# Edits to an antibody Fv against a ribosomal subunit interface protein

The target was the ribosomal subunit interface protein from Candidatus Falkowbacteria.

Target sequence: MNIQIKSENLTLTPEIKAYAKEKVNALEKYLSDTQVIDCKVKLALVTNHHQKGDICECKLVLSLPKETLVVMKAEKDIFKAIDKVKDHMARSIEKYKEMR

Starting Fv, numbered sequentially along each chain: VH: EVQLVESGGGLVQPGGSLRLSCAASGYTFTSSIMNWVRQAPGKGLEWVGWIDPNNGLPTYAADFKRRFTFSLDTSKSTAYLQMNSLRAEDTAVYYCAKAGNIDDDGDASLEVWGQGTLVTVSS VL: DIQLTQSPSSLSASVGDRVTITCSASQDVYKALNWYQQKPGKAPKVLIYFASSLISGVPSRFSGSGSGTDFTLTISSLQPEDFATYYCQQNGQNSSTFGQGTKVEIK

The two are predicted to dock like this:
């Protein structure tokens, strides 16, 4: 799967990039019979005014035939944000396939 | 062919300021994260921080966040470390070190180091 | 900040010994962990990146393992040139940290 990864207000290190690719590529098994038109990941550091701490945000946009799936999750731990996005996207892909 | 050359070290009084330079050559300056690492005499390595060359975004270790500032001059392929409110504990050899190419998955190890520049803060 | 704790802080060993050094992180760093060798008066030299990937030109007696929070550097048969100080470094969680170092001395 061709994955485009961008960051906002966060250094996109080779190691973070490797983790995101590993988790998003793990979605391929749910897509074996489906064309993937586009796959975009955005990783961002966002200030939370209520908690006065930085929050790591992961957004995955998966463009499929006739539908675009979007999942966005936030955690203090960037690896956990990526994990949540992968797990929720897997459920979204299953729902997409059921509605066909 | 990749070279990093630090300069600007020297003797400074407590409370003083000093600017270090790291002149880079032999690679595309914007392709690798630039790190600053120090080592006090007889002590271990201490990460000071890094600067993302694509957007100038600095990241500092917590102990330096208020006193040290990173900057870049991409036209000169040079990174700067501005040190303020210096203390005796800041006496160290200061290295700049380039990480691996940002397009190389998984490798941000510090692959090329400068020779280091000594900063002495004498009370 | 993420804390890295190396064990042991120092050790004495003989040529030919198997040496194991551990590095424990206070938070998950995935595989974003590197190992460095430093000899007196020299800048550090990277041996291993991404937990287990050997840098080109580093002898195969060096190996790394681990993921998450617990990592190991192993020297399978210590050589005279391996007496040095070894550091782990993490690059996870949008930060970096060095361990305190492990000095390997001749017995």
């Amino acid at each position: 799967m061709n994955i485009q990864i961008k960051s906002e207000n966060l250094t996109l290190t080779p190691e973070i990039k490797a983790y995101a690719k590993e988790k998003v590529n793990a979605l391929e098994k749910y897509l074996s019979d489906t064309q993937v038109i586009d796959c975009k990941v955005k990783l961002a550091l966002v200030t939370n005014h209520h908690q006065k701490g930085d929050i790591c945000e992961c957004k995955l946009v998966l463009s499929l035939p006739k539908e675009t799936l979007v999942v966005m999750k936030a955690e203090k731990d960037i690896f956990k944000a990526i994990d949540k996005v992968k797990d929720h996207m897997a459920r979204s892909i299953e729902k997409y396939k059921e509605m066909r | 062919e990749v070279q990093l050359v630090e300069s600007g070290g020297g003797l400074v009084q407590p409370g003083g300021s000093l600017r270090l330079s790291c002149a880079a050559s032999g690679y595309t300056f914007t392709s690798s994260i630039m790190n600053w690492v120090r080592q006090a005499p007889g002590k271990g390595l201490e990460w000071v921080g890094w600067i993302d060359p694509n957007n100038g975004l600095p990241t500092y270790a917590a102990d330096f966040k208020r006193r040290f500032t990173f900057s870049l001059d991409t036209s000169k392929s040079t990174a700067y470390l501005q040190m303020n409110s210096l203390r005796a504990e800041d006496t160290a050899v200061y290295y700049c070190a380039k990480a691996g190419n940002i397009d190389d998955d998984g490798d941000a190890s510090l692959e090329v180091w400068g020779q280091g520049t000594l900063v002495t803060v004498s009370s | 900040d993420i804390q890295l704790t190396q064990s042991p802080s120092s050790l004495s060993a003989s040529v030919g010994d198997r040496v194991t050094i551990t590095c424990s992180a206070s938070q998950d760093v995935y595989k974003a962990l590197n190992w460095y060798q430093q000899k007196p008066g020299k800048a550090p030299k990277v041996l291993i990146y991404f937990a287990s990937s050997l840098i080109s030109g580093v002898p195969s007696r060096f190996s790394g393992s681990g993921s998450g929070t617990d990592f190991t550097l192993t020297i399978s048969s210590l050589q005279p040139e391996d007496f040095a100080t070894y550091y782990c470094q993490q690059n996870g969680q949008n930060s970096s940290t060095f361990g305190q170092g492990t000095k390997v001395e001749i017995k």

All structures and binding effects described here were computed, not measured.

Step 1. Light N94→D changed a CDR-L3 asparagine that rested against target L10. The predicted outcome was a large loss of binding, and the starting design remained the current lead. The variant could not be placed reliably on the target. Aspartate has nearly the shape of asparagine, so the likely cost was a negative charge beside a hydrophobic leucine.

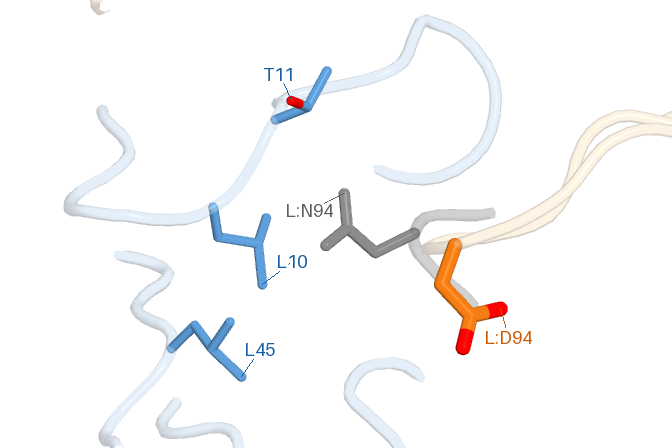
Light N94→D is shown with target L10, T11 and L45, with the old side chain in gray, the new one in orange and target residues in blue. Dashes in these pictures mark polar contacts in a single prediction; the text follows the consensus of the predictions, so the two can differ.

Step 2. Heavy L57→H replaced a CDR-H2 leucine that touched target N9 and L10. The change was predicted to hurt binding severely and was dropped. No dependable binding geometry emerged. The polar, rigid imidazole may have been a poor substitute for an aliphatic side chain against this target loop.

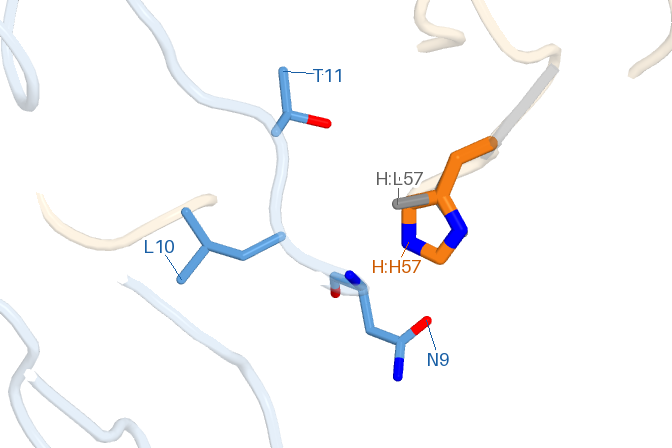
Heavy L57→H is shown with target N9, L10 and T11.

Step 3. Light F50→D altered a CDR-L2 phenylalanine that lay against target E15 and A18. Modelled recognition of the target was far poorer than in the current lead, which was retained. The arrangement of the complex was uncertain. The edit removed an aromatic surface and probably set one carboxylate against another, that of target E15.

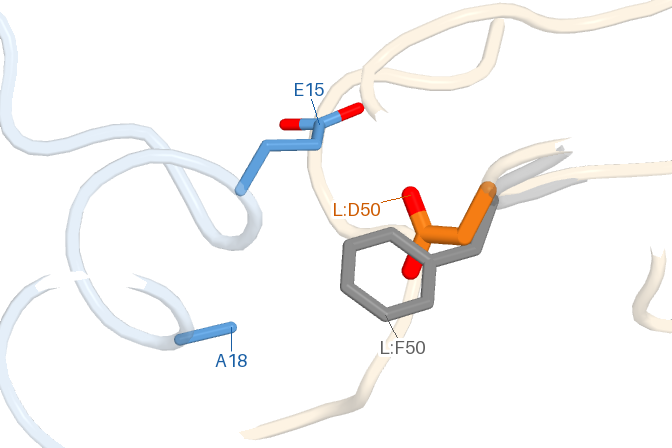
Light F50→D is overlaid on the earlier design's pose, with target E15 and A18.

Step 4. Light Y30→K replaced a CDR-L1 tyrosine that contacted target A18, Y19 and F79 and hydrogen-bonded to target E22. After the edit, the binder showed a large loss in predicted affinity, and the tyrosine was kept. New contacts could not be assigned with confidence. Although acidic target residues lay nearby, lysine presumably could not reproduce the ring's broad packing.

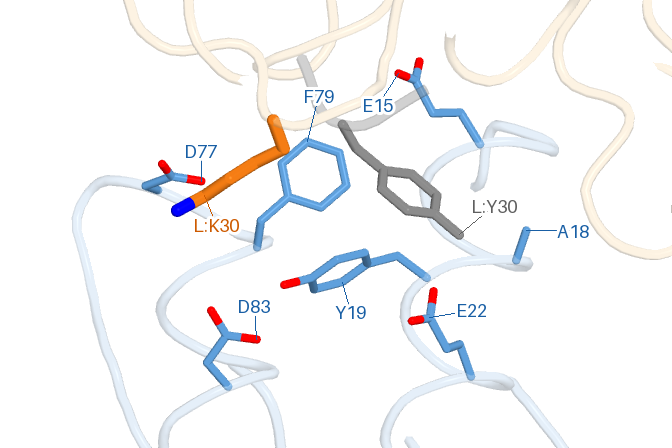
Light Y30→K is shown with nearby target residues, including A18, Y19, E22 and F79.

Step 5. Light A32→V enlarged a CDR-L1 alanine that sat against target E15. Carrying this edit, the binder formed a much weaker computed interaction than the current lead, which stayed in place. No well-defined complex was obtained. The branched valine may have crowded target E15, which also received hydrogen bonds from light N91 and the backbone of heavy A108.

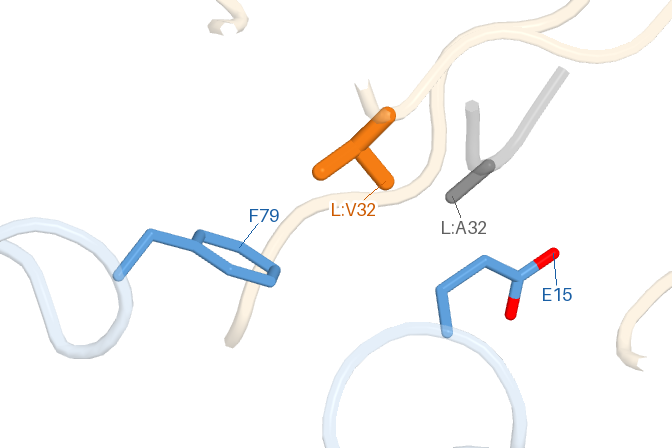
Light A32→V is shown with target E15 and F79.

Step 6. Heavy L110→K changed a CDR-H3 leucine that had no persistent contact with the target. The outcome was a large predicted gain in binding, and the variant became the current lead. The lysine made no lasting contact either, but the Fv shifted on the target. Heavy A99 now met target P14, heavy I102 met target K21, and light Y30 hydrogen-bonded to target D77. Heavy W50 lost its hydrogen bond to target T11, and heavy L57 left target N9 and L10. The benefit appeared to be indirect, perhaps arising from a CDR-H3 arrangement that fitted the target helix better.

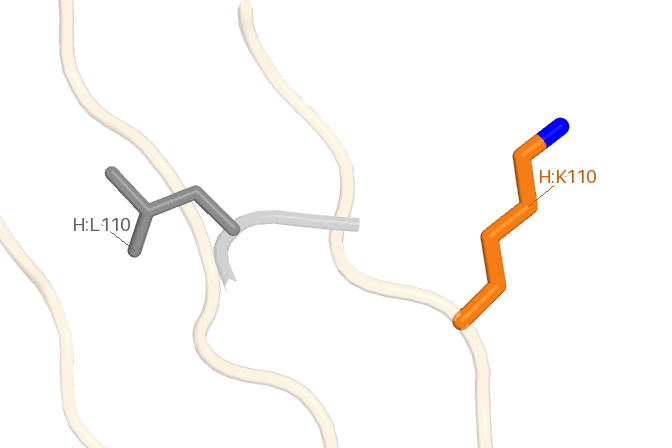
Heavy L110→K is shown with the earlier binder overlaid on the new pose and no target residue near enough to draw.

Step 7. Light Y30→R replaced the tyrosine that now touched target Y19, D77, F79 and K80 and hydrogen-bonded to target D77. The change hurt predicted binding and was not kept. Arginine still contacted target Y19 and F79 and formed salt bridges with target D77 and D83, while light A32 lost contact with target F79. The new ion pairs apparently did not make up for the missing aromatic ring.

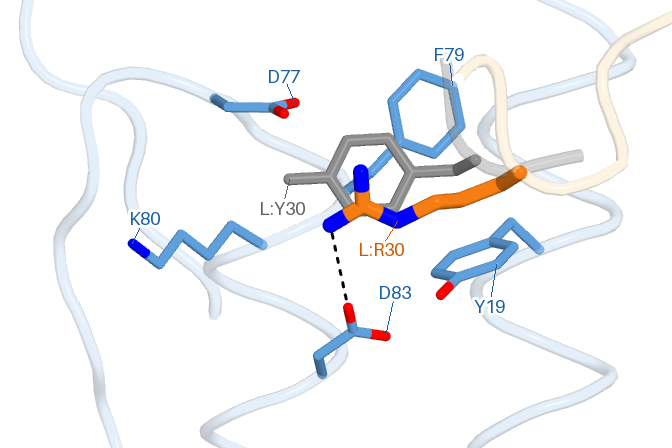
Light Y30→R is shown with target Y19, D77, F79, K80 and D83.

Step 8. Light F50→I exchanged the phenylalanine that, in the shifted pose, rested on target A18 and Y19. In this variant, predicted recognition was poorer than in the current lead, and the edit was set aside. Isoleucine touched target E15 and A18 but not Y19. Heavy I102 also lost its backbone hydrogen bond to target K17 and its contact with target K21. Hydrophobicity alone seemed insufficient without the reach and flat face of the ring.

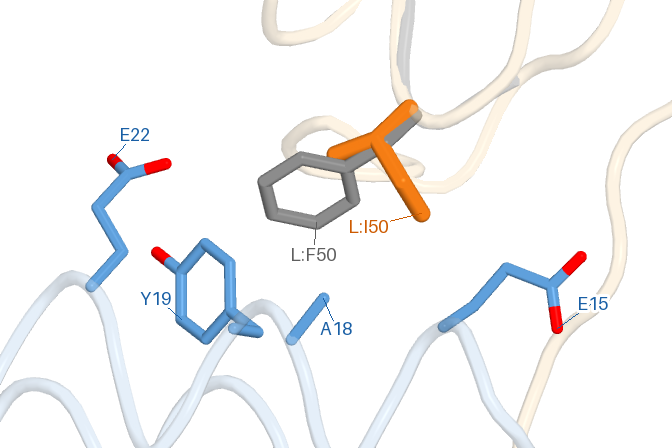
Light F50→I is shown with target E15, A18, Y19 and E22.

Step 9. Light Y30→E put an acid in place of the tyrosine lying against target Y19, D77, F79 and K80. After the edit, computed affinity fell far below that of the current lead, which was unchanged. The variant had no convincing placement on the target. Repulsion from target D77 and D83 probably compounded the loss of aromatic packing.

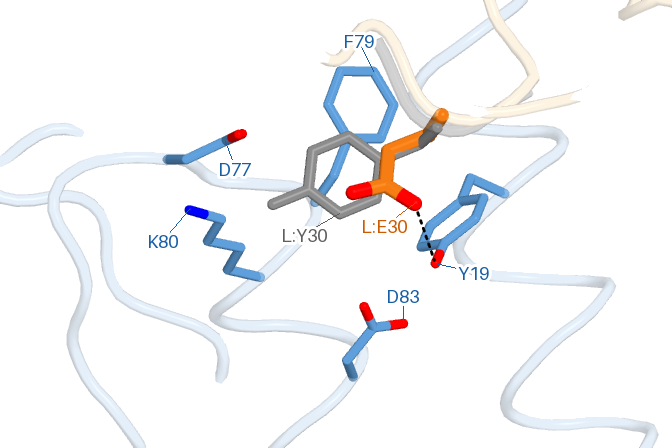
Light Y30→E is shown with target Y19, D77, F79, K80 and D83.

Step 10. Light F50→H substituted imidazole for the phenyl ring that touched target A18 and Y19. With histidine, the modelled interaction was much weaker than that of the current lead, so phenylalanine stayed. Histidine kept both contacts and added a hydrogen bond to target E22, so the contacts did not explain the loss. One possibility was the cost of stripping water from a polar ring at a site that favored a nonpolar one.

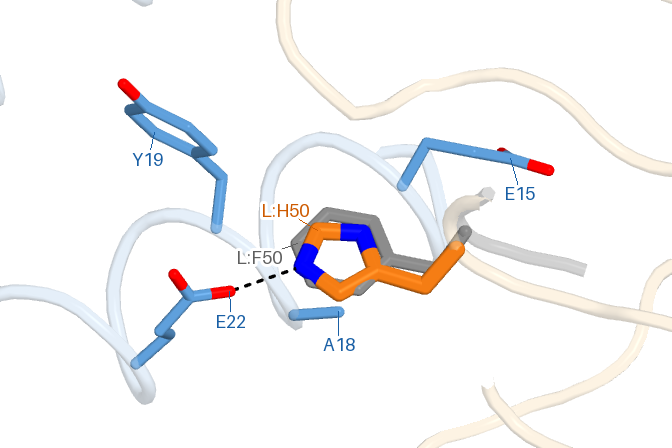
Light F50→H is shown with target E15, A18, Y19 and E22.

Step 11. Light N91→D changed a CDR-L3 asparagine that touched and hydrogen-bonded to target E15. The computed outcome was a large loss of binding, and the edit was discarded. No reliable structure of the complex resulted. Asparagine can donate a hydrogen bond to glutamate, whereas charged aspartate cannot and probably repelled it.

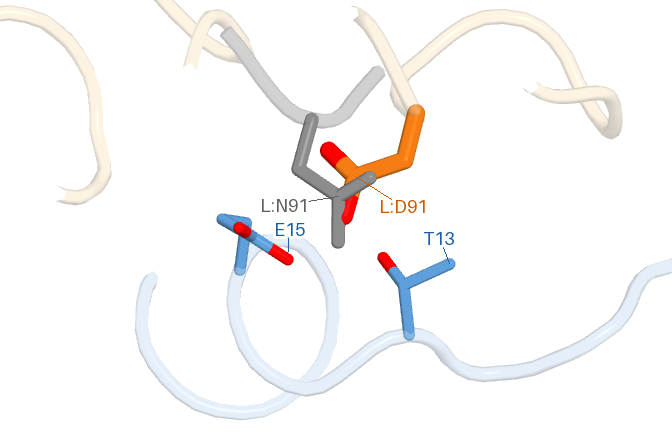
Light N91→D is shown with target T13 and E15.

Step 12. Light Y30→K was made again, now in the lead carrying heavy K110, where the tyrosine contacted target Y19, D77, F79 and K80. The change was predicted to hurt binding and was not carried forward. This time lysine lay against target Y19 and F79 and formed a salt bridge with target D83. The hydrogen bond to target D77 was gone, and heavy A99 lost contact with target P14. As with arginine, charge pairing seemed to be worth less than the tyrosine ring and hydroxyl.

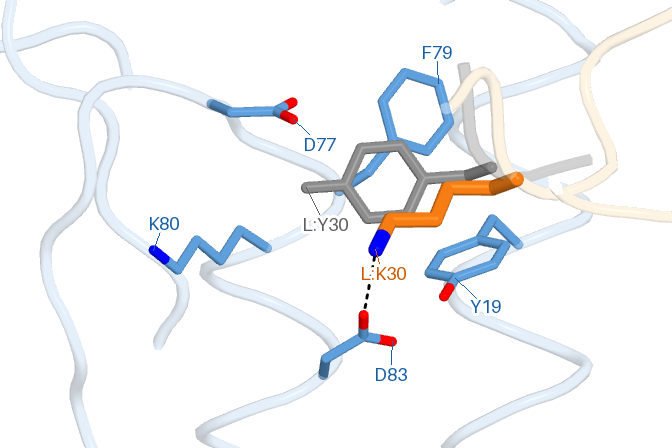
Light Y30→K is shown with target Y19, D77, F79, K80 and D83.

Step 13. Light N34→H replaced a CDR-L1 asparagine that hydrogen-bonded to target E15. Predicted recognition was far poorer than in the current lead, which was retained. Histidine kept that bond and pressed against the glutamate. Heavy W50 regained its hydrogen bond to target T11, light F50 touched target E15, and light N94 touched target L10. However, heavy I102 lost its backbone bond to target K17 and its contact with target K21, and light Y30 lost its bond to target D77. The bulkier ring may have pushed the Fv partway back toward its starting pose.

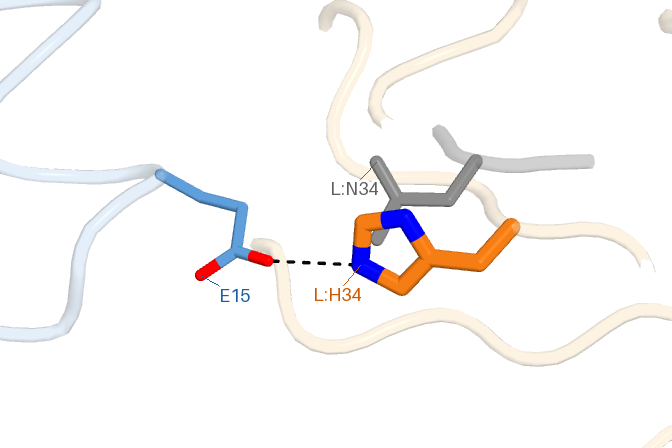
Light N34→H is shown with target E15.

Step 14. Heavy G100→K added a side chain to a CDR-H3 glycine that only grazed target P14. After the edit, the binder showed a gain in predicted affinity and became the current lead. Lysine packed against target P14, and heavy D103 gained salt bridges with target K17 and K21, although heavy I102 lost its backbone hydrogen bond to target K17. The gain plausibly came from lysine's methylene groups covering the proline, together with a loop adjustment that allowed the new ion pairs.

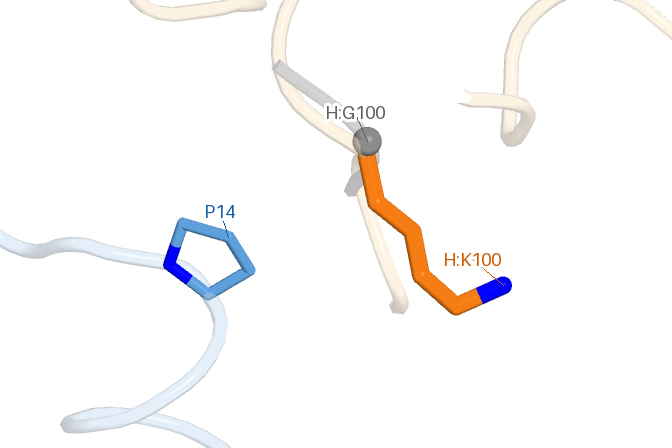
Heavy G100→K is shown with target P14.

Step 15. Light Y49→F removed the hydroxyl from a framework tyrosine that contacted target P14 and E15 and hydrogen-bonded to their backbone. Carrying this edit, the binder formed a stronger predicted interaction and became the current lead. Phenylalanine gave up the hydrogen bonding but still touched target P14 and E15, and it also reached target A18. Burying the hydroxyl may have cost more than its bonds returned, or the ring may have settled closer without it.

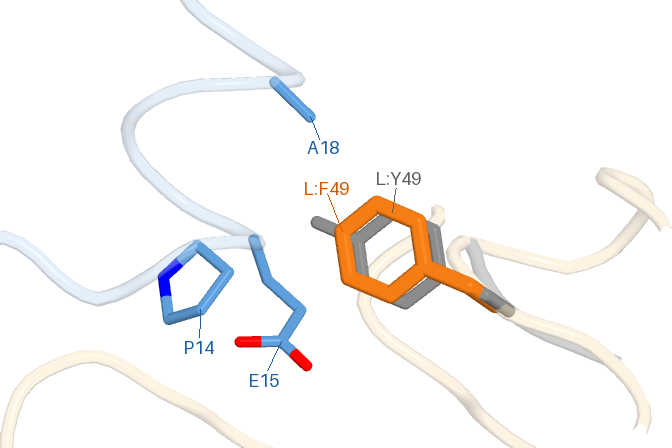
Light Y49→F is shown with target P14, E15 and A18.

The best design overall carried heavy L110→K + heavy G100→K + light Y49→F. It was predicted to bind far better than the starting Fv, and its interface was modelled with confidence.

Final Fv: VH: EVQLVESGGGLVQPGGSLRLSCAASGYTFTSSIMNWVRQAPGKGLEWVGWIDPNNGLPTYAADFKRRFTFSLDTSKSTAYLQMNSLRAEDTAVYYCAKAKNIDDDGDASKEVWGQGTLVTVSS VL: DIQLTQSPSSLSASVGDRVTITCSASQDVYKALNWYQQKPGKAPKVLIFFASSLISGVPSRFSGSGSGTDFTLTISSLQPEDFATYYCQQNGQNSSTFGQGTKVEIK

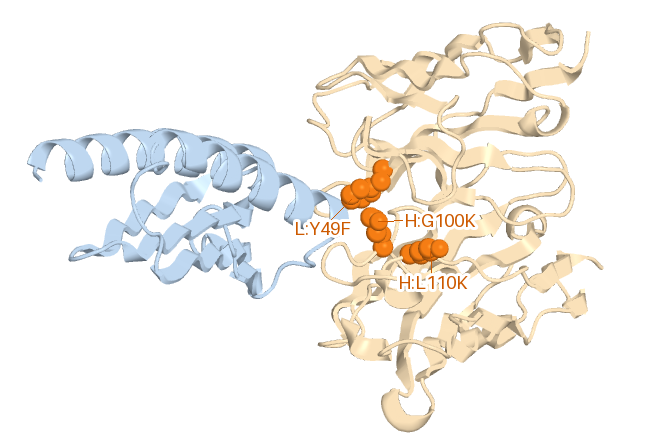
The whole final complex is shown with the target in pale blue, the binder in pale orange and the side chains that differ from the start as orange spheres.

Taken together, the predictions favored nonpolar packing along the target helix from P14 to E22 and on neighboring target F79. Light-chain aromatics supplied much of it, with tyrosine preferred at light 30 and phenylalanine at light 49 and 50. Target E15 was best served by neutral amide donors at light 34 and 91 and a small alanine at light 32. In CDR-H3, lysine was favored at heavy 100, where it joined heavy A99 against target P14, and at heavy 110, where it seemed to act through the pose.

Other contacts in the final model came from positions that were never edited. Heavy D103 paired with target K17 and K21, and light K31 with target E22. Heavy I102 lay along the helix, heavy I33 and W50 covered target T11 and T13, and light Q93 hydrogen-bonded to the backbone of target I78.

The predictions disfavored acids at light 30, 50, 91 and 94, added bulk at light 32 and 34, and histidine at heavy 57 in the starting pose. They also disfavored every tested replacement of light Y30 or F50, even when it brought a new salt bridge or hydrogen bond.